# Swaps in an antibody Fv against an ArsR family regulator

The target was an ArsR family transcriptional regulator from a Burkholderiaceae bacterium.

Target sequence: MKLQCKHIPTRPILEFIGSFNGEWCFTFHNHERSVFNVIGDIPWNLALAKMRSLIRRGLVSGCGCGCRGDFVLTEKGKAYLNEAQ

Starting Fv, numbered sequentially along each chain: VH: EVQLQESGPSLVKPSQTLSLTCSVTGDSISLYYWSWIRKFPGNKLEYMGYINFLGLTIYHPSLKSRISITRDTSKNQYYLQLNSVTTEDTATYYCASRLPFVWGAGTTVTVSS VL: DIVLTQSPATLSVTPGDSVSLSCRASQSGGTSLHWYQQKSHESPRLLIKYASRSASGIPSRFSGSGSGTDFTLSINSVETEDFGMYFCQQKNGGEYTFGGGTKLEIK

Predicted starting complex, target first:
Amino acid sequence: MKLQCKHIPTRPILEFIGSFNGEWCFTFHNHERSVFNVIGDIPWNLALAKMRSLIRRGLVSGCGCGCRGDFVLTEKGKAYLNEAQ
Amino acid sequence: EVQLQESGPSLVKPSQTLSLTCSVTGDSISLYYWSWIRKFPGNKLEYMGYINFLGLTIYHPSLKSRISITRDTSKNQYYLQLNSVTTEDTATYYCASRLPFVWGAGTTVTVSS
Amino acid sequence: DIVLTQSPATLSVTPGDSVSLSCRASQSGGTSLHWYQQKSHESPRLLIKYASRSASGIPSRFSGSGSGTDFTLSINSVETEDFGMYFCQQKNGGEYTFGGGTKLEIK
């Protein structure tokens, strides 16, 4: 089966980003705030596609350009994490 | 809080297959990735591999011909199989979370005639 | 292959002493370096994540520093419960590497 970005779970990524209290998170490897610390070694293109989806949904603010990301939670992203507690 | 518990036989004969189960509570194995690690006599640790949220696996190169990590998401369990074991595979086997590792209790497996 | 070299292999101290444990990586992995404690007959426990951040519930006497290839775990005023093994662990790309460990023992 071909891996698609929709198969990547949303909540773990948002919890990870939120744990840094507004410090920027990234798509590049070997950094404590890299989203790869949560989702493992998946193709870079899919990780980026997932982050673009989170940005489109208004859950994450940042750049989907493929450079760094610079991701932080929006207020909507924080509200998402408070659901179904 | 995520908790991991290994189960399986404590004694396996050479040339047989070592099979272990990791039971996970407090989190779903349909999320993240989930690891197997072993500690040899003499306190040497070896990362064996993981299975991720899609069922895709990564293995240590030295084990790649003999290792299989699988899962059953309905039971929230994942499994280790190590084929054709020798006495060099005697170790304490841990299941662990994604990084940074939360470790299971560990299970000691002796490979002996 | 990446190698993590921990030194010293054994460190004998009296409770109340302050100590530093070294971990040197053969290749830089940024701050993707973690410290675990393993006491006799227990599984490893996370102490310090990403070189310098304390894990939840870890006493403040434990601290970590370093980046790149040179990392240090510091223990201010060692307590009797602190004796045991200490391991560093690096992720660099897809490679997961453990150090050989430092044994902290009572003098």

All structures and outcomes here were computed, and none was measured at the bench.

## Round 1: VH Asn52Met

With VH Asn52Met engineered in, the target was predicted to find the Fv an essentially unchanged partner. In CDR-H2, the asparagine had only grazed target Ile42, whereas methionine packed against it. VH Tyr50 also settled against target Asp41, but VH Leu54 lost target Leu3, so the changes may have cancelled out. The starting Fv remained the template.

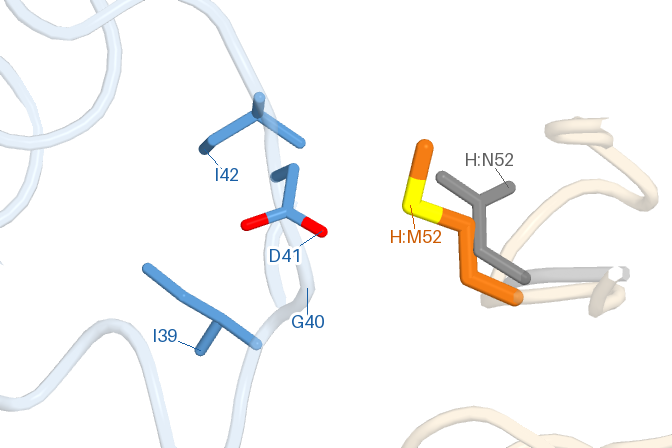
VH Asn52Met beside target Ile39 to Ile42, with the old side chain gray, the new one orange and the target's residues blue. Each close-up shows one of several predicted models, with close polar atoms joined by dashes; only those that persist from model to model count as bonds in the text.

## Round 2: VH Leu31Ser/Arg98Gln and VL Asn92Tyr

With VH Leu31Ser/Arg98Gln and VL Asn92Tyr, the Fv was expected to bind far less tightly. VH Leu31 had rested on target Pro9 and Pro12, VH Arg98 had brushed target Asn37 and Val38, and VL Asn92 had hydrogen-bonded to target Asn30. The variant could not be placed reliably, and no single swap could be blamed.

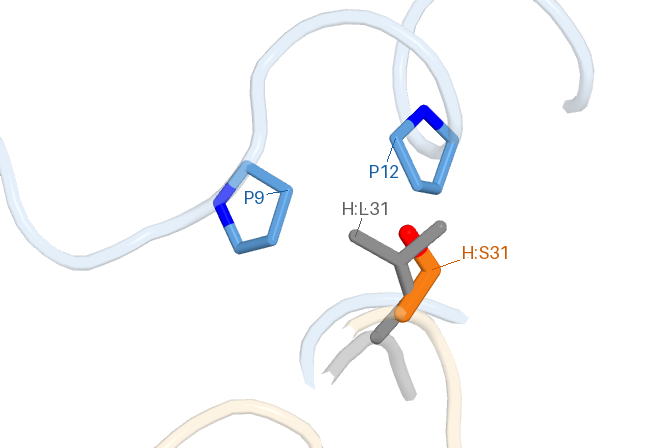
VH Leu31Ser with target Pro9 and Pro12.

## Round 3: VH Leu31Glu/Tyr32Ser/Tyr33Leu

The VH Leu31Glu/Tyr32Ser/Tyr33Leu variant was predicted to bind less tightly than the template. This CDR-H1 stretch had covered target Pro9, Pro12, Val38 and Gly40, with VH Tyr32 hydrogen-bonding to target Glu15. No trustworthy pose emerged, but polar replacements at VH 31 and 32 plausibly suited that largely nonpolar patch poorly.

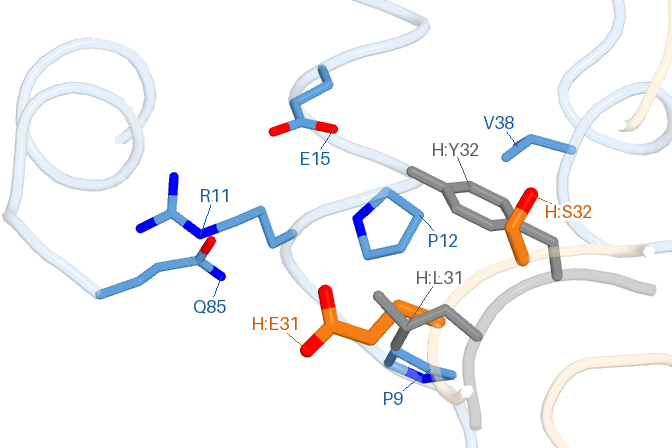
VH Leu31Glu/Tyr32Ser near target Pro9, Pro12, Glu15 and Val38.

## Round 4: VL Arg53Ile

In terms of predicted binding, VL Arg53Ile made the Fv inferior to the template. The CDR-L2 arginine had both packed against target Glu32 and formed a salt bridge with it. Isoleucine kept only the packing. The charge pair probably mattered in this pose, and a new contact between VL Tyr50 and target His31 did not make up for it.

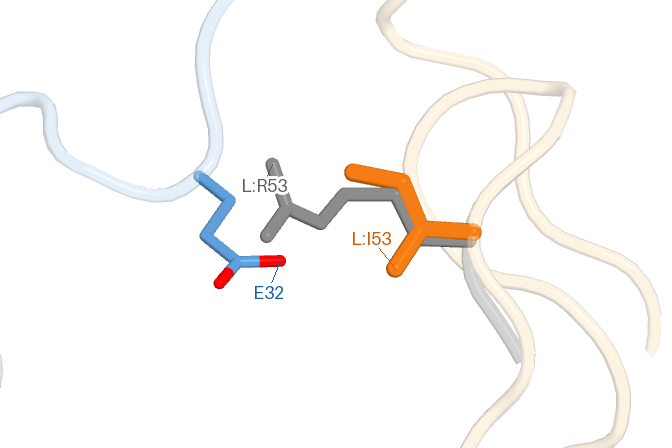
VL Arg53Ile at target Glu32, with the old binder laid onto the new pose.

## Round 5: VH Tyr33Trp/Leu99Gln/Pro100Lys

After VH Tyr33Trp/Leu99Gln/Pro100Lys, the modelled Fv bound tighter and became the template. In CDR-H1, VH Tyr33 had lain against target Gly40. The larger tryptophan spread over target Pro12, Val38, Ile39 and Asp41, and hydrogen-bonded to that aspartate.

In CDR-H3, VH Leu99 had hardly reached target Asn37, whereas glutamine hydrogen-bonded to the backbone of target Pro12 and packed against it and Val38. VH Pro100 had lacked a stable contact, while lysine formed a salt bridge with target Glu15.

The pose shifted too. VL Thr31 and Ser32 gained hydrogen bonds to the target's Glu32 backbone and Asn37, respectively, while some old contacts went, including VH Leu31 on target Pro12. Broader packing and complementary charge probably both helped, but the credit belonged to the swaps as a set.

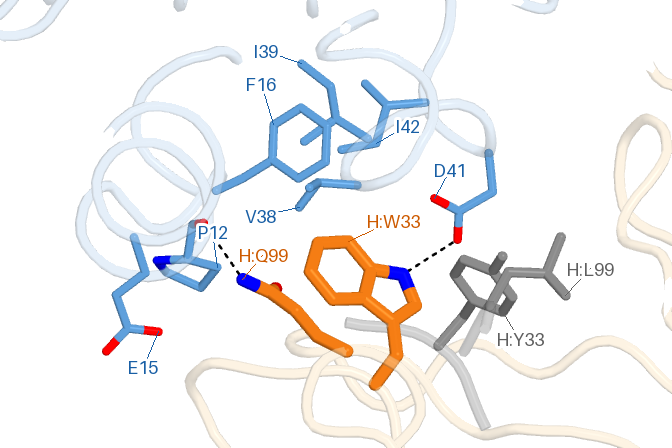
VH Tyr33Trp/Leu99Gln among target Pro12, Glu15, Val38, Ile39 and Asp41.

## Round 6: VL Arg53Gly

VL Arg53Gly left the computed interaction largely undisturbed and was not kept. In the shifted pose, the arginine had packed against target Phe20 and formed salt bridges with Glu23 and Glu32, whereas glycine scarcely reached Glu32. The arginine had also sat near target Arg33, so relief of that repulsion may have offset the losses, which would explain the contrast with round 4.

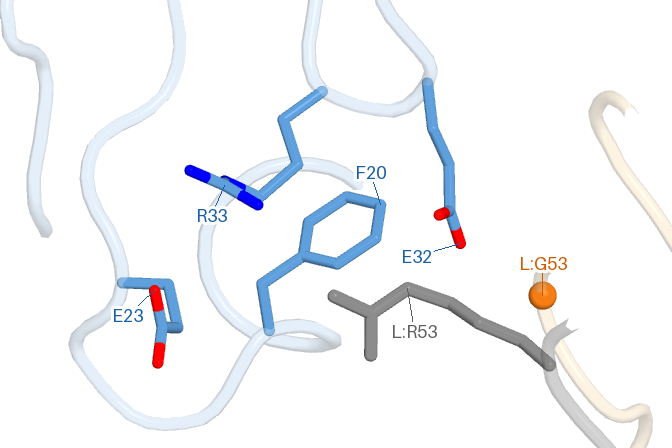
VL Arg53Gly with target Phe20, Glu23, Glu32 and Arg33.

## Round 7: VH Lys100Tyr

With VH Lys100Tyr built in, the target was predicted to find the Fv a far looser partner. Tyrosine could not replace the lysine's salt bridge to target Glu15. No dependable pose was found, so lost charge was a likely cause, though the ring's bulk may also have hurt.

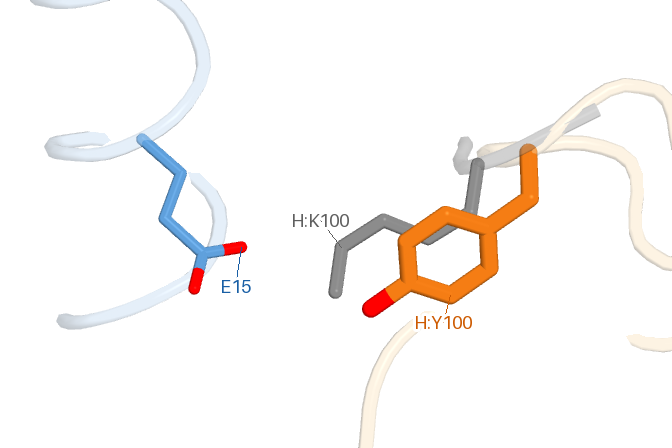
VH Lys100Tyr beside target Glu15.

## Round 8: VH Trp33Phe/Gln99Phe and VL Arg53Trp

With VH Trp33Phe/Gln99Phe and VL Arg53Trp, the Fv was expected to bind much less tightly. The phenylalanines could not supply the old side-chain hydrogen bonds to target Asp41 and the Pro12 backbone, nor could tryptophan form salt bridges with target Glu23 and Glu32. Without a reliable pose, the cost of each loss stayed unknown.

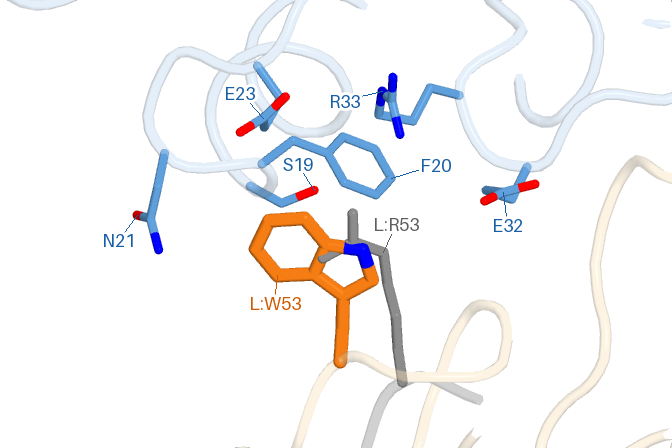
VL Arg53Trp near target Phe20, Glu23, Glu32 and Arg33.

## Round 9: VL Gly29Leu

The VL Gly29Leu variant was predicted to bind far less tightly than the template. Both residues merely skimmed target Asn30, so the local contacts did not explain it. Elsewhere, VH Ile58 gained packing on target Asp41, but the hydrogen bonds from VH Trp33 to target Asp41 and from VL Ser32 to target Asn37 disappeared. Glycine may have allowed a CDR-L1 shape that seated the Fv well.

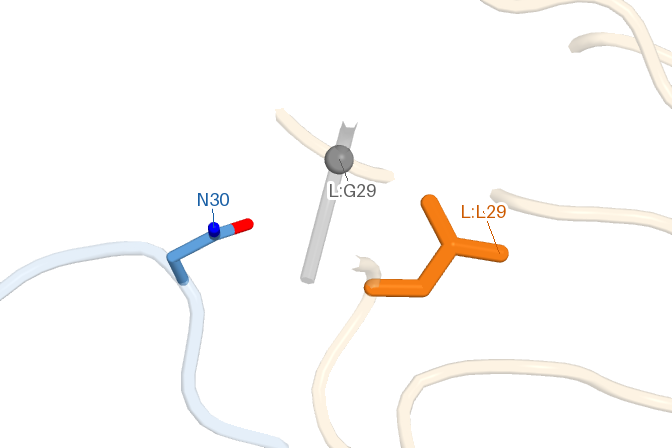
VL Gly29Leu next to target Asn30.

## Round 10: VL Lys91Arg

For predicted binding, VL Lys91Arg made the Fv superior to the template, and the swap was carried forward. The CDR-L3 lysine had by then only brushed target Phe36 and Asn37, and arginine extended that light contact to Gly40 and Asp41. The benefit may have been indirect, since VH Arg98 gained a salt bridge to target Asp41 and VH Leu31 picked up target Gln85.

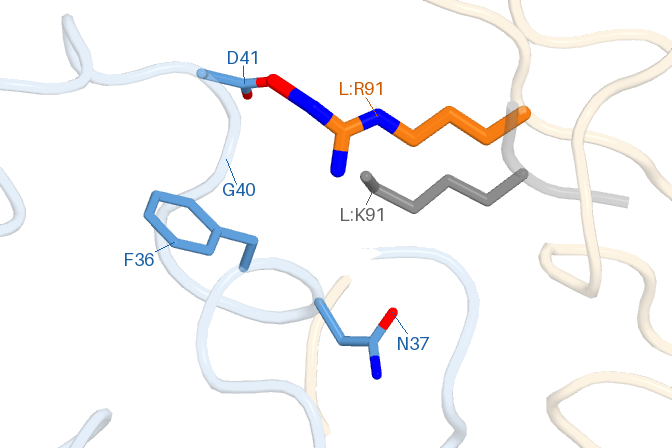
VL Lys91Arg with target Phe36, Asn37, Gly40 and Asp41.

## Round 11: VH Arg98Gln

After VH Arg98Gln, the modelled Fv bound far more loosely. The CDR-H3 arginine had hydrogen-bonded to the backbone of target Val38 and paired with Asp41. The shorter, neutral glutamine held no lasting contact, and CDR-H1 lost its hold on target Gln85. VH Gln99 took over the bond to target Val38 without rescuing the variant, suggesting that arginine's reach and charge mattered.

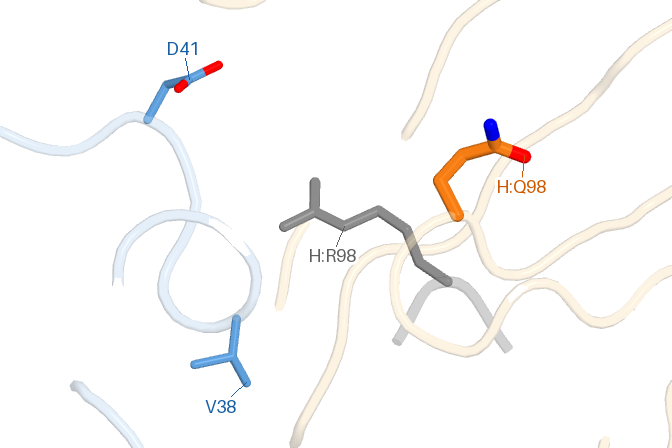
VH Arg98Gln with target Val38 and Asp41.

## Round 12: VH Tyr32His/Arg98Tyr/Gln99Met

Due to VH Tyr32His/Arg98Tyr/Gln99Met, the computed interaction was severely undermined. The old residues had hydrogen-bonded to target Glu15 and the backbones of Val38 and Pro12, and the variant gave no credible pose. Given round 11, losing VH Arg98 might have been enough, although the other swaps could have contributed.

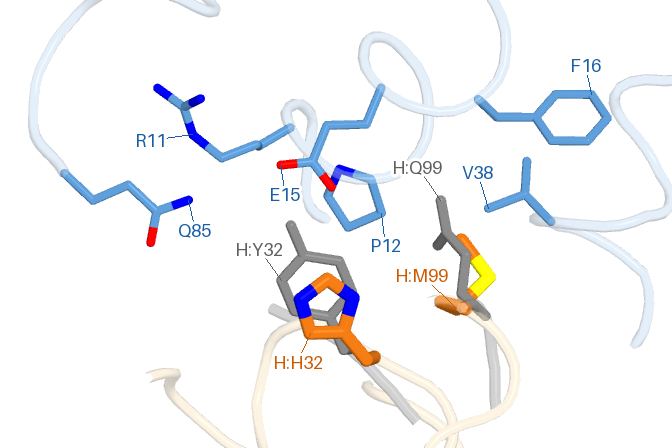
VH Tyr32His/Gln99Met near target Pro12, Glu15 and Val38.

## Round 13: VH Leu31Glu/Trp33Tyr/Gln99Pro

With VH Leu31Glu/Trp33Tyr/Gln99Pro engineered in, the target was predicted to find the Fv a much looser partner. Glutamate still lay against target Pro9, as leucine had. Tyrosine traded tryptophan's packing on target Pro12 and Val38 for a hydrogen bond to the Gly40 backbone. Proline lost glutamine's packing and its bond to the target Pro12 backbone, only grazing Asn37 and Val38. The poorer fit over this patch was a plausible cause.

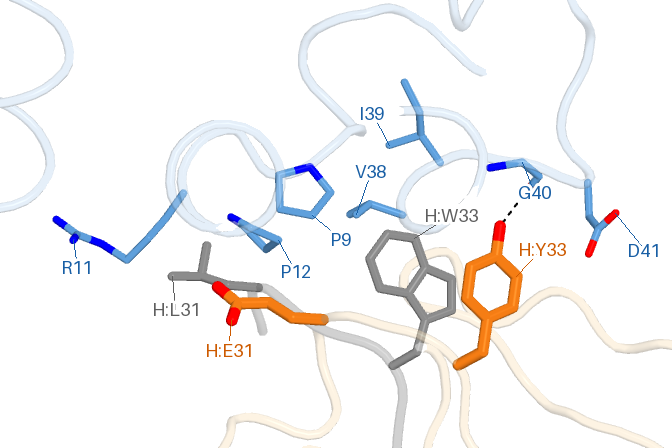
VH Leu31Glu/Trp33Tyr among target Pro9, Pro12, Val38 and Gly40.

## Round 14: VH Leu54Phe

With VH Leu54Phe, the Fv was expected to bind more tightly, and it became the template. The CDR-H2 leucine had touched target Met1 and His7. Phenylalanine kept both and added target Lys2 and Leu3, its broad ring apparently covering the N-terminus better. VH Trp33 also regained packing on target Asp41, while VH Leu31 let go of target Gln85.

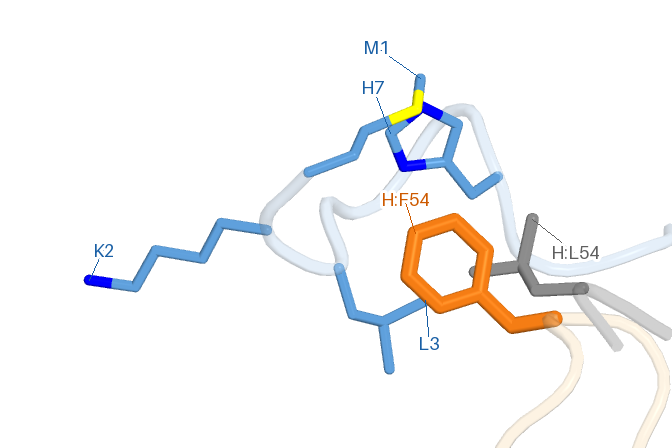
VH Leu54Phe against target Met1, Lys2, Leu3 and His7.

## Round 15: VH Trp33Phe/Tyr50Asn and VL Arg53Gln

The variant with VH Trp33Phe/Tyr50Asn and VL Arg53Gln was predicted to bind far less tightly than the template. Both VH positions lost their hydrogen bonds to target Asp41, and phenylalanine no longer covered target Pro12, Val38 or Ile39. The VL glutamine gave up the salt bridges to target Glu23 and Glu32. Since glycine had been tolerated there, the VH swaps were the likelier culprits, though neither was tested alone.

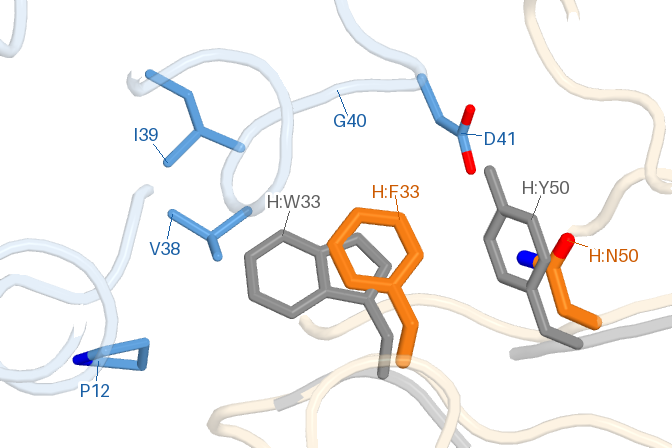
VH Trp33Phe/Tyr50Asn with target Pro12 and Val38 to Asp41.

## What this target wants from a binder

The best design came from round 14 and was predicted to bind far better than the starting Fv. It carried VH Tyr33Trp/Leu54Phe/Leu99Gln/Pro100Lys and VL Lys91Arg.

Final Fv: VH: EVQLQESGPSLVKPSQTLSLTCSVTGDSISLYWWSWIRKFPGNKLEYMGYINFFGLTIYHPSLKSRISITRDTSKNQYYLQLNSVTTEDTATYYCASRQKFVWGAGTTVTVSS VL: DIVLTQSPATLSVTPGDSVSLSCRASQSGGTSLHWYQQKSHESPRLLIKYASRSASGIPSRFSGSGSGTDFTLSINSVETEDFGMYFCQQRNGGEYTFGGGTKLEIK

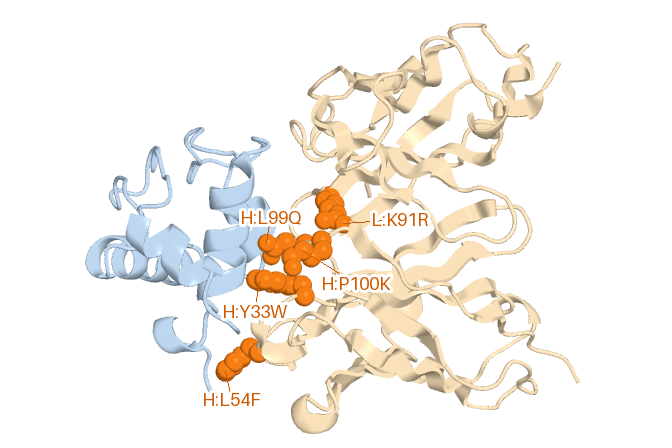
The whole final complex, with the target pale blue, the binder pale orange and the side chains that differ from the start as orange spheres.

The predictions favored an interface carried mainly by VH, with large aromatics on the target's nonpolar surfaces. VH Trp33 covered target Pro12, Val38 and Ile39, while VH Phe53 and Phe54 covered the N-terminal segment.

Around that packing, they favored hydrogen-bond donors and positive charge. Target Glu15 was met by VH Tyr32 and Lys100, and target Asp41 by VH Trp33, Tyr50 and Asn52. VH Arg98 and Gln99 bonded to the target backbone at Val38 and Pro12. In VL, arginine beat lysine at 91 and glycine beat leucine at 29, despite little direct contact, while Arg53 looked dispensable once the pose had shifted.

The swaps to avoid, by these predictions, were those that removed the charge at VH 98 or 100, added bulk at VL 29, or stripped several hydrogen-bonding side chains at once.